# Single mutations in a minibinder against a glyoxalase family protein

The target was a glyoxalase family protein from Candidatus Methanomassiliicoccus intestinalis, or possibly one domain of it. Its site consisted mainly of strands bearing aromatic and acidic side chains, bordered by loops with charges of both signs.

Target sequence: MRVCWCTIHVNDMEKSKKFYGDILGMKLEKTFSPVPERTIAFFKGDDDGAEIELISDSEGISSAEERISIGFMVDDLESMMQKLKNSGVEILRGPLTLGKDTYCIFVKDPNGIEIQIVEDKGSQN

Starting minibinder, 92 residues: GFGDLKTEEAREAAVNAALIKMDDAYDKLMKIKKEHEGELTEEEREQIKKLKADRFRAKHHNLASLLDQYLMVAEVIGEMEKFIERLEKRLQ

The predicted pose of the binder on its target:
């Protein structure tokens, strides 16, 4: 298991890019603007660690738990689902199949943070 | 196109179809990589790494909308197909 990404909904994309890029020294790996008023930026550190995904937010998000989500990669999602169920953790969404070889679920941690848990067999090639 | 779809279910189906199309292109790219590993240039190997990362982002990007995911997947498909065409031409 590893942490793969953290998503942060930001109020000011330019200030946030300055912080993660210029100040913290992360590399901007990709920018995508699905529509003119929204930008998604992906930052990576010096190694194969987790990415920081920034999503521009045209409306105010009032709490940290609404601003942040965290993605985890696991080797066996079915085993993880059983552990979650046995521990009394509700699976809020999924299991979902994404494309041909990727499976995911969504839960909340005890703090209300959205957690996505993924098995991606295609990424092992 | 995607903007004409009237239900959430129709939009989800369109995203799922696009994800499958992206994985088909990815499988083809990985087959070329496996069959021609020693013949790839450094630039081509770096482009494969980039496309692999972009596929991961497009699949796992938990965006505000299905539209965002659909558009990101469509961009990755286009980049993959264009690169595959160049590889096939060079490696023939």
């Amino acid at each position: 298991m590893r942490v793969c990404w953290c998503t942060i909904h930001v109020n000011d994309m330019e200030k946030s890019k300055k912080f993660y890029g210029d100040i913290l020294g992360m590399k901007l790996e990709k920018t995508f603007s699905p529509v003119p008023e929204r930008t998604i930026a992906f930052f990576k550190g010096d190694d194969d660690g987790a990415e920081i995904e920034l999503i521009s937010d045209s409306e105010g998000i009032s709490s940290a738990e609404e601003r942040i989500s965290i993605g985890f990669m696991v080797d066996d999602l079915e085993s993880m689902m059983q552990k979650l169920k046995n521990s009394g953790v509700e699976i809020l969404r999924g299991p979902l199949t994404l494309g041909k070889d990727t499976y995911c679920i969504f839960v909340k941690d005890p703090n209300g943070i959205e957690i996505q848990i993924v098995e991606d067999k295609g990424s092992q090639n | 196109g995607f903007g004409d779809l009237k239900t959430e279910e129709a939009r989800e189906a369109a995203v799922n179809a696009a994800l499958i199309k992206m994985d088909d292109a990815y499988d083809k790219l990985m087959k070329i990589k496996k069959e021609h590993e020693g013949e790839l240039t450094e630039e081509e190997r770096e482009q494969i790494k980039k496309l692999k990362a972009d596929r991961f982002r497009a699949k796992h990007h938990n965006l505000a909308s299905l539209l965002d995911q659909y558009l990101m997947v469509a961009e990755v498909i286009g980049e993959m197909e264009k690169f595959i065409e160049r590889l096939e031409k060079r490696l023939q």

All structures and binding effects described here were predicted by computation, and none was measured.

In the starting model, binder helix 1 lay against target residues L98 to D101. Helix 2 and the following loop crossed the strands around target W5, F42, E51 and E53, and helix 3 met target K30, F32, P34 and R38. Each trial made a mutation in the current lead, the best design up to that point, and was judged against it.

## 1. N16Q

N16Q, in helix 1, ranked better than the starting design. The asparagine had only grazed target T97, whereas glutamine formed a hydrogen bond to the backbone of target G99. Its extra methylene probably brought the amide within reach of that loop. Although binder H61 lost its packing against target E53, the mutation was carried forward.

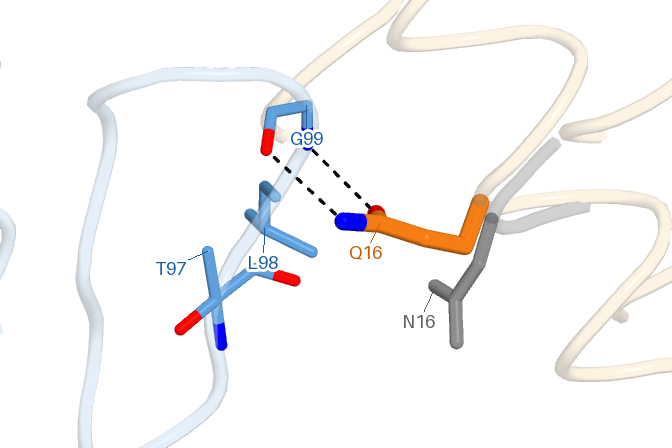
N16Q, with the old side chain in gray, the new one in orange, and target T97, L98 and G99 in blue. Here and below, any dashes link polar atoms that lie close in one sampled model; some don't hold up in repeat predictions, and the text doesn't count them.

## 2. I77T

I77T, in helix 3, was computed to be unfavorable and was discarded. Neither residue held a steady contact with the target. Elsewhere, binder L71 left target F32, while binder E12 paired with target R93 and binder M72 met target K30. These mixed changes gave no clear explanation, though threonine may have supported the helix less well.

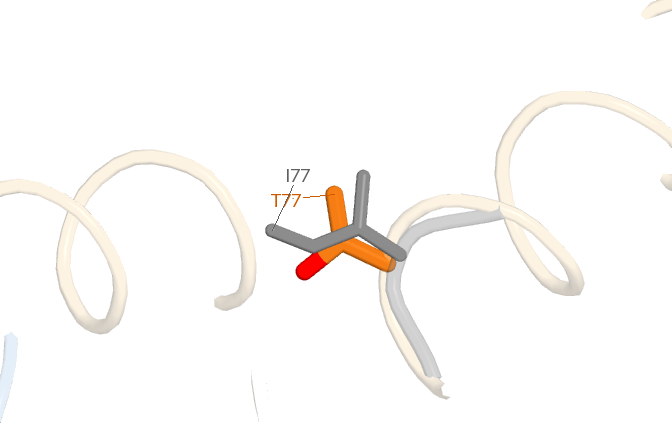
I77T, with no target residue near enough to be drawn.

## 3. I20V

I20V, in helix 1, left the ranking about the same and was not retained. Valine rested against target G99 and K100 as isoleucine had, suggesting that the smaller branched side chain sufficed. A salt bridge also appeared between binder E12 and target R93.

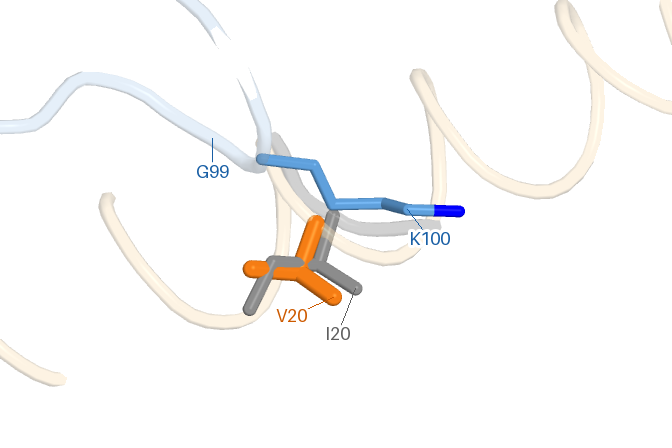
I20V beside target G99 and K100.

## 4. R57I

With R57I, in helix 2, the design ranked far worse than the current lead. Arginine had lain against target F42 and formed a salt bridge with target E51. Isoleucine touched target F42 and K30 but could not pair with the acid, a likely source of the penalty. Among other shifts, binder R55 lost its salt bridge to target D120.

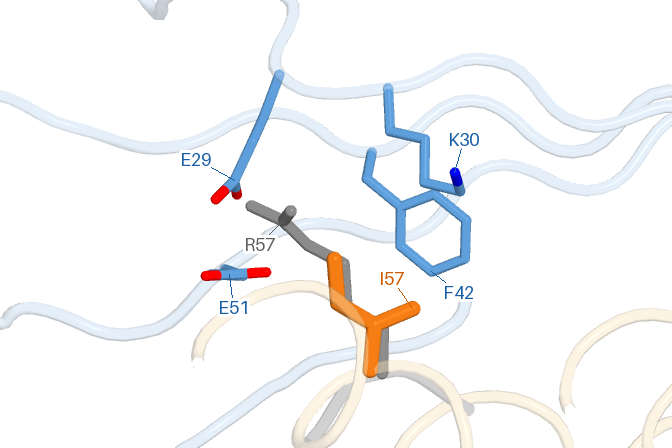
R57I among target E29, K30, F42 and E51.

## 5. D23Q

The helix 1 mutation D23Q was expected to give a much weaker binder and was rejected. Aspartate had packed against target K100 and accepted a hydrogen bond from its backbone, despite the nearby negative charge of target D101. Glutamine merely brushed D101.

Salt bridges from binder D27 to target K100 and from binder R55 to target D101 and D120 also disappeared, although binder K59 gained one to D120. The short aspartate seemed to anchor this loop, a role worth more than relief from charge repulsion.

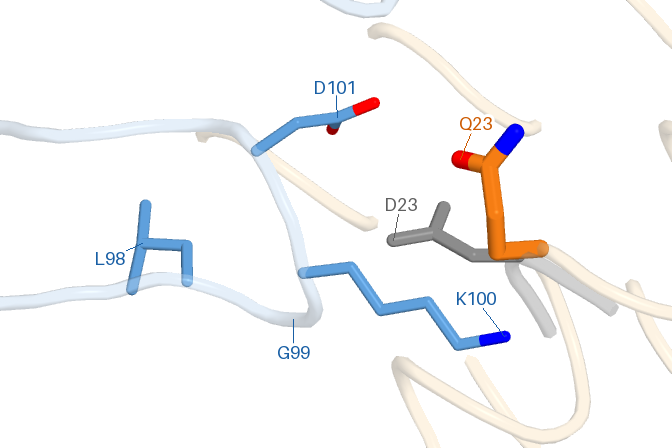
D23Q next to target L98, G99, K100 and D101.

## 6. D24W

D24W, also in helix 1, ranked worse and was dropped. A salt bridge to target K100 gave way to packing against the same lysine, and binder I20 lost its own contact with K100. An aromatic surface was apparently a poor substitute for a complementary charge.

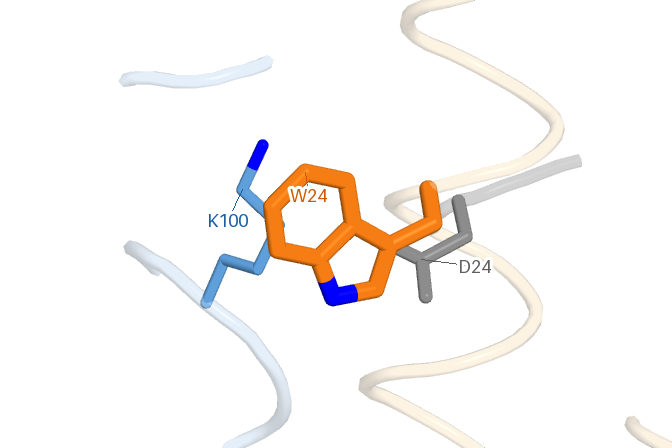
D24W and target K100.

## 7. Q16I

Q16I was computed to be unfavorable, so glutamine stayed in helix 1. The hydrogen bond to the backbone of target G99 vanished, leaving isoleucine with a marginal contact to target T97. Binder I20 also parted from target K100, while binder H61 regained its packing against target E53. Together with trial 1, this suggested that the position needed both reach and a polar tip.

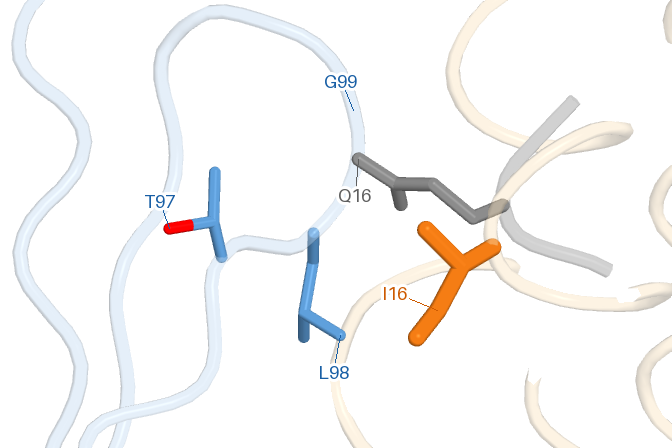
Q16I near target T97, L98 and G99.

## 8. L19M

L19M, in helix 1, ranked level with the current lead and was not adopted. Leucine and methionine both leaned on target L98, consistent with a hydrophobic contact that tolerated either shape.

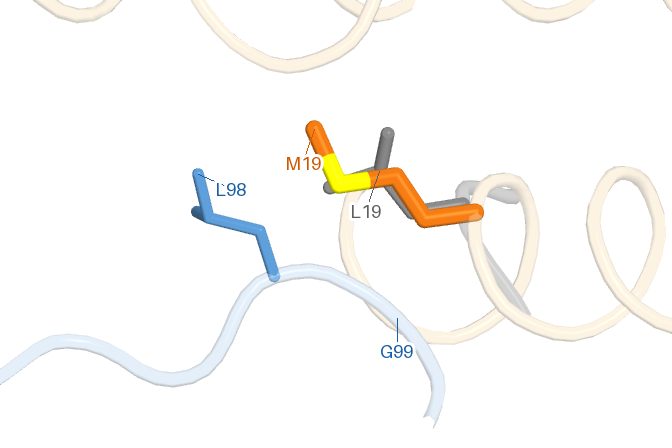
L19M alongside target L98 and G99.

## 9. L63V

In the loop after helix 2, L63V was computed to be roughly neutral, and leucine was kept. In the current lead, leucine sat against target F106, and valine preserved that contact. The additional bulk of leucine appeared to contribute little.

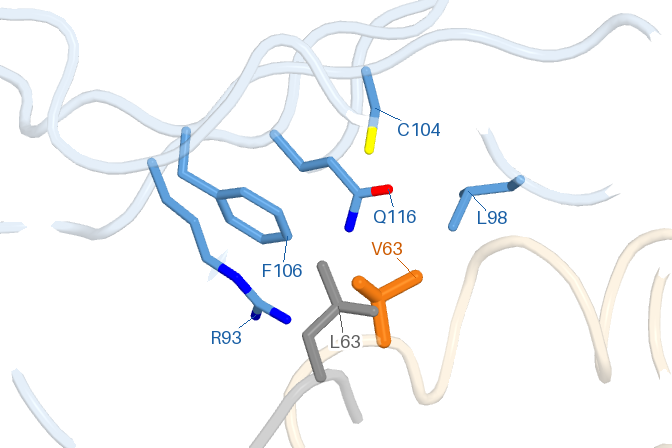
L63V with target R93, L98, C104, F106 and Q116.

## 10. R57K

R57K, in helix 2, ranked worse and was set aside. Lysine kept the salt bridge to target E51 and the contact with target F42, and added packing against target E29 and K30 and a salt bridge to E29. The contacts alone therefore did not explain the decline. The penalty was smaller than for isoleucine, so charge probably helped, while arginine's flat guanidinium group may have offered better geometry.

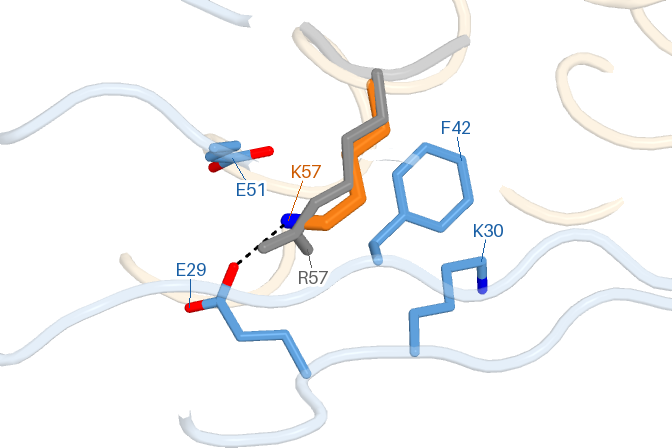
R57K surrounded by target E29, K30, F42 and E51.

## 11. F56E

F56E, in helix 2, made no appreciable difference to the ranking and was not carried forward. Phenylalanine had covered target C4, W5 and M73, whereas glutamate found no lasting partner. Target D101 also lost its salt bridges to binder R55 and K59, along with its proximity to the like charge of binder D23. Why these losses cost so little was unclear, but the result cautioned against equating extensive packing with importance.

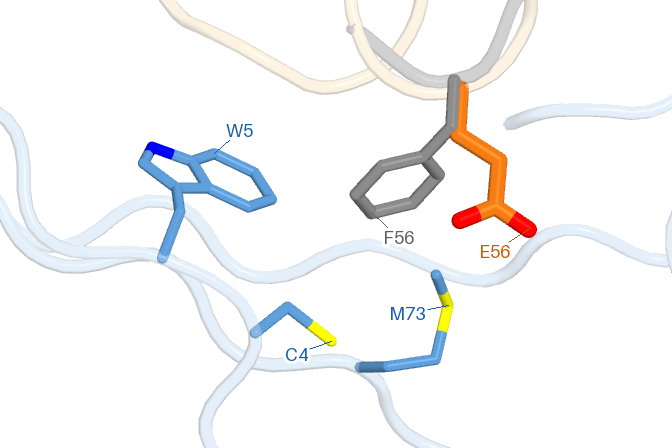
F56E near target C4, W5 and M73.

## 12. R57V

The R57V variant was expected to be a far weaker binder than the current lead. Valine still reached target F42 from helix 2, but the salt bridge to target E51 was gone, and binder D54 no longer packed against target K30. As with isoleucine, hydrophobic contact seemed unable to replace the ion pair.

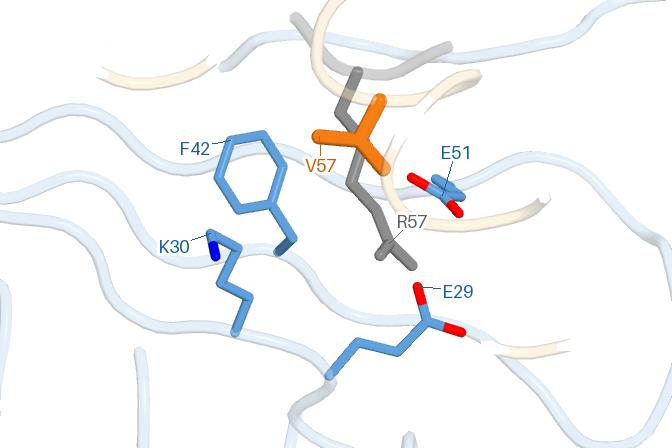
R57V with target E29, K30, F42 and E51.

## 13. R57M

R57M was computed to be strongly unfavorable, and arginine remained. Methionine contacted target E29 and F42 but offered E51 no charge. Because it is long, unbranched and well suited to helices, its result argued that the missing charge, more than branching or shortness, lay behind the isoleucine and valine penalties.

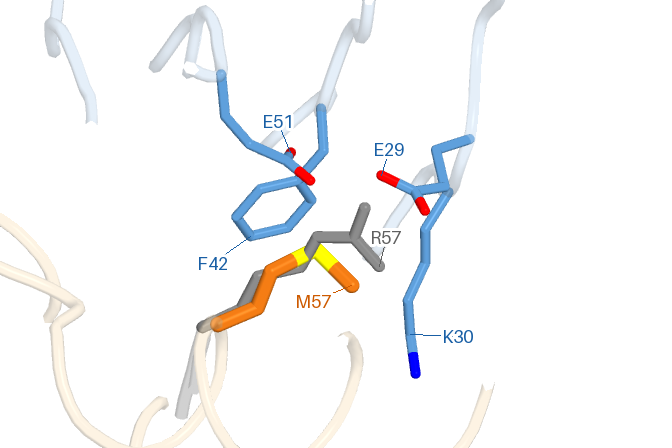
R57M beside target E29, K30, F42 and E51.

## 14. L40F

The loop mutation L40F ranked about the same, leaving the current lead in place. Neither side chain engaged the target consistently, so the aromatic ring presumably had nothing to add to the interface.

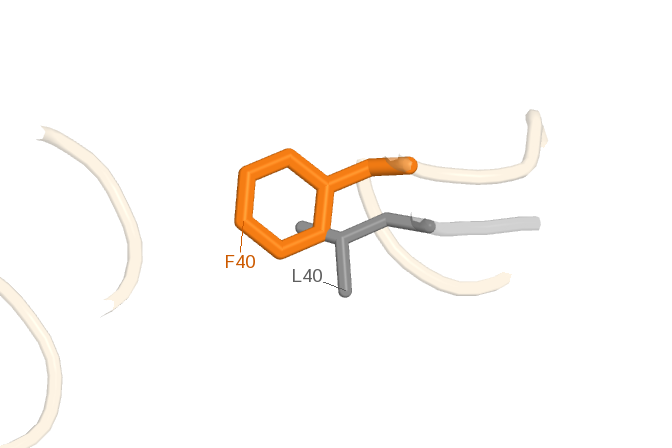
L40F, with no target residue within drawing distance.

## 15. M72R

M72R, in helix 3, ranked far worse and was rejected. Arginine retained methionine's contacts with target F32 and F42 and gained a salt bridge to target E53, so no lost contact accounted for the result. Possibly, stripping water from a charged group beside these aromatic rings cost more than the ion pair returned.

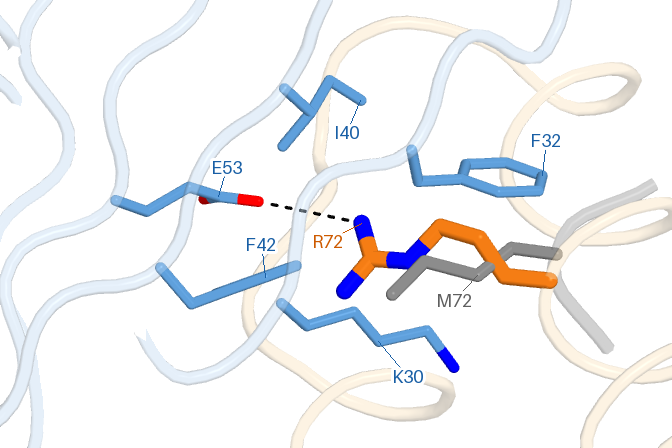
M72R among target K30, F32, I40, F42 and E53.

## 16. H60R

H60R, at the end of helix 2, was computed to be favorable and joined N16Q in the current lead. Histidine had rested on target W5 and V118. Arginine gave up V118 but kept W5, formed a salt bridge with target E51, and hydrogen-bonded through its own backbone to target Q116. A long cationic side chain plausibly suited this combination of an aromatic ring and an acid.

Further contacts may have contributed, as binder Y26 and K52 gained hydrogen bonds to the backbones of target G122 and S123, respectively. Meanwhile, binder L71 lost contact with target F32, and binder M72 with target F42.

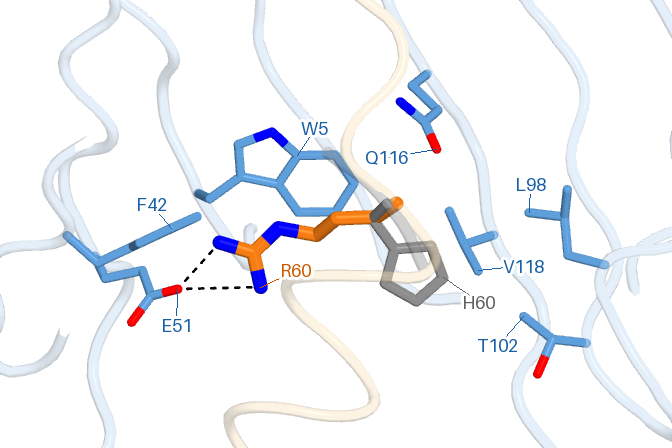
H60R with target residues including W5, E51, Q116 and V118.

## 17. L71Y

L71Y, in helix 3, was computed to be about neutral and was not kept. Tyrosine lay against target P34 just as leucine had. Binder L67 and M72 picked up contacts with target V35 and I40, respectively, and binder N62 lost a hydrogen bond to target R93, with no evident net benefit.

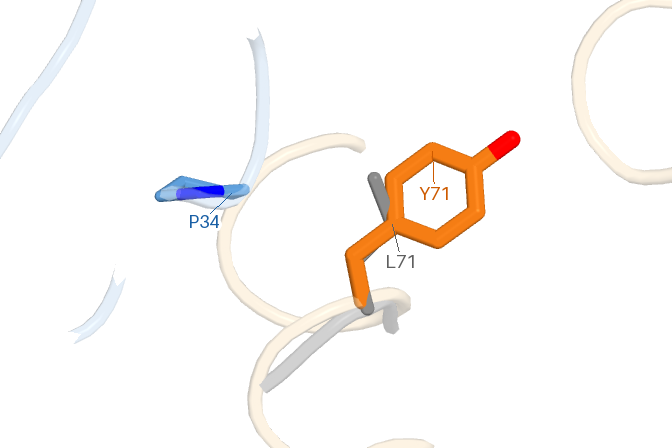
L71Y next to target P34.

## The final design and what the predictions favor

The best design was N16Q+H60R, which ranked far better than the start and had a confidently predicted interface.

Final sequence: GFGDLKTEEAREAAVQAALIKMDDAYDKLMKIKKEHEGELTEEEREQIKKLKADRFRAKRHNLASLLDQYLMVAEVIGEMEKFIERLEKRLQ

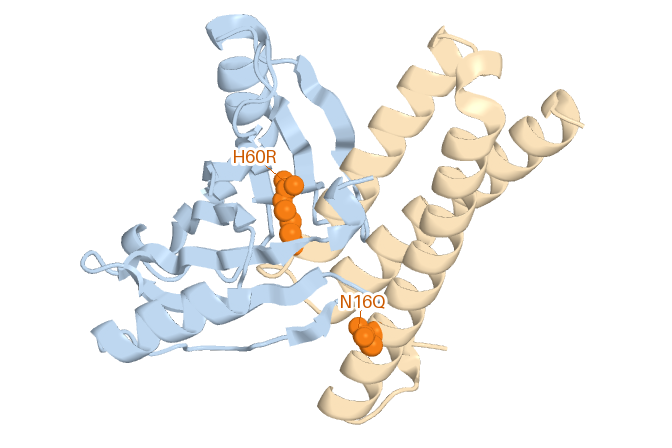
The final complex, with the target in pale blue, the binder in pale orange, and the side chains changed by N16Q+H60R as orange spheres.

The predictions favored arginine at binder positions 57 and 60, each lying against an aromatic target residue and pairing with target E51. Along the target's G99 and K100 loop, they favored polar binder side chains of suitable length: Q16 and D23 for hydrogen bonds to the backbone, and D24 for a salt bridge to the lysine. Methionine was preferred to arginine at binder position 72, beside target F32.

Binder positions 19, 20, 40, 63 and 71 accepted the alternative hydrophobic or aromatic residues tried, and position 56 tolerated even glutamate. The changes to avoid were those predicted to weaken binding, above all a nonpolar residue at 57, glutamine at 23 and arginine at 72. Lysine at 57, isoleucine at 16, tryptophan at 24 and threonine at 77 carried smaller but still plain computed penalties.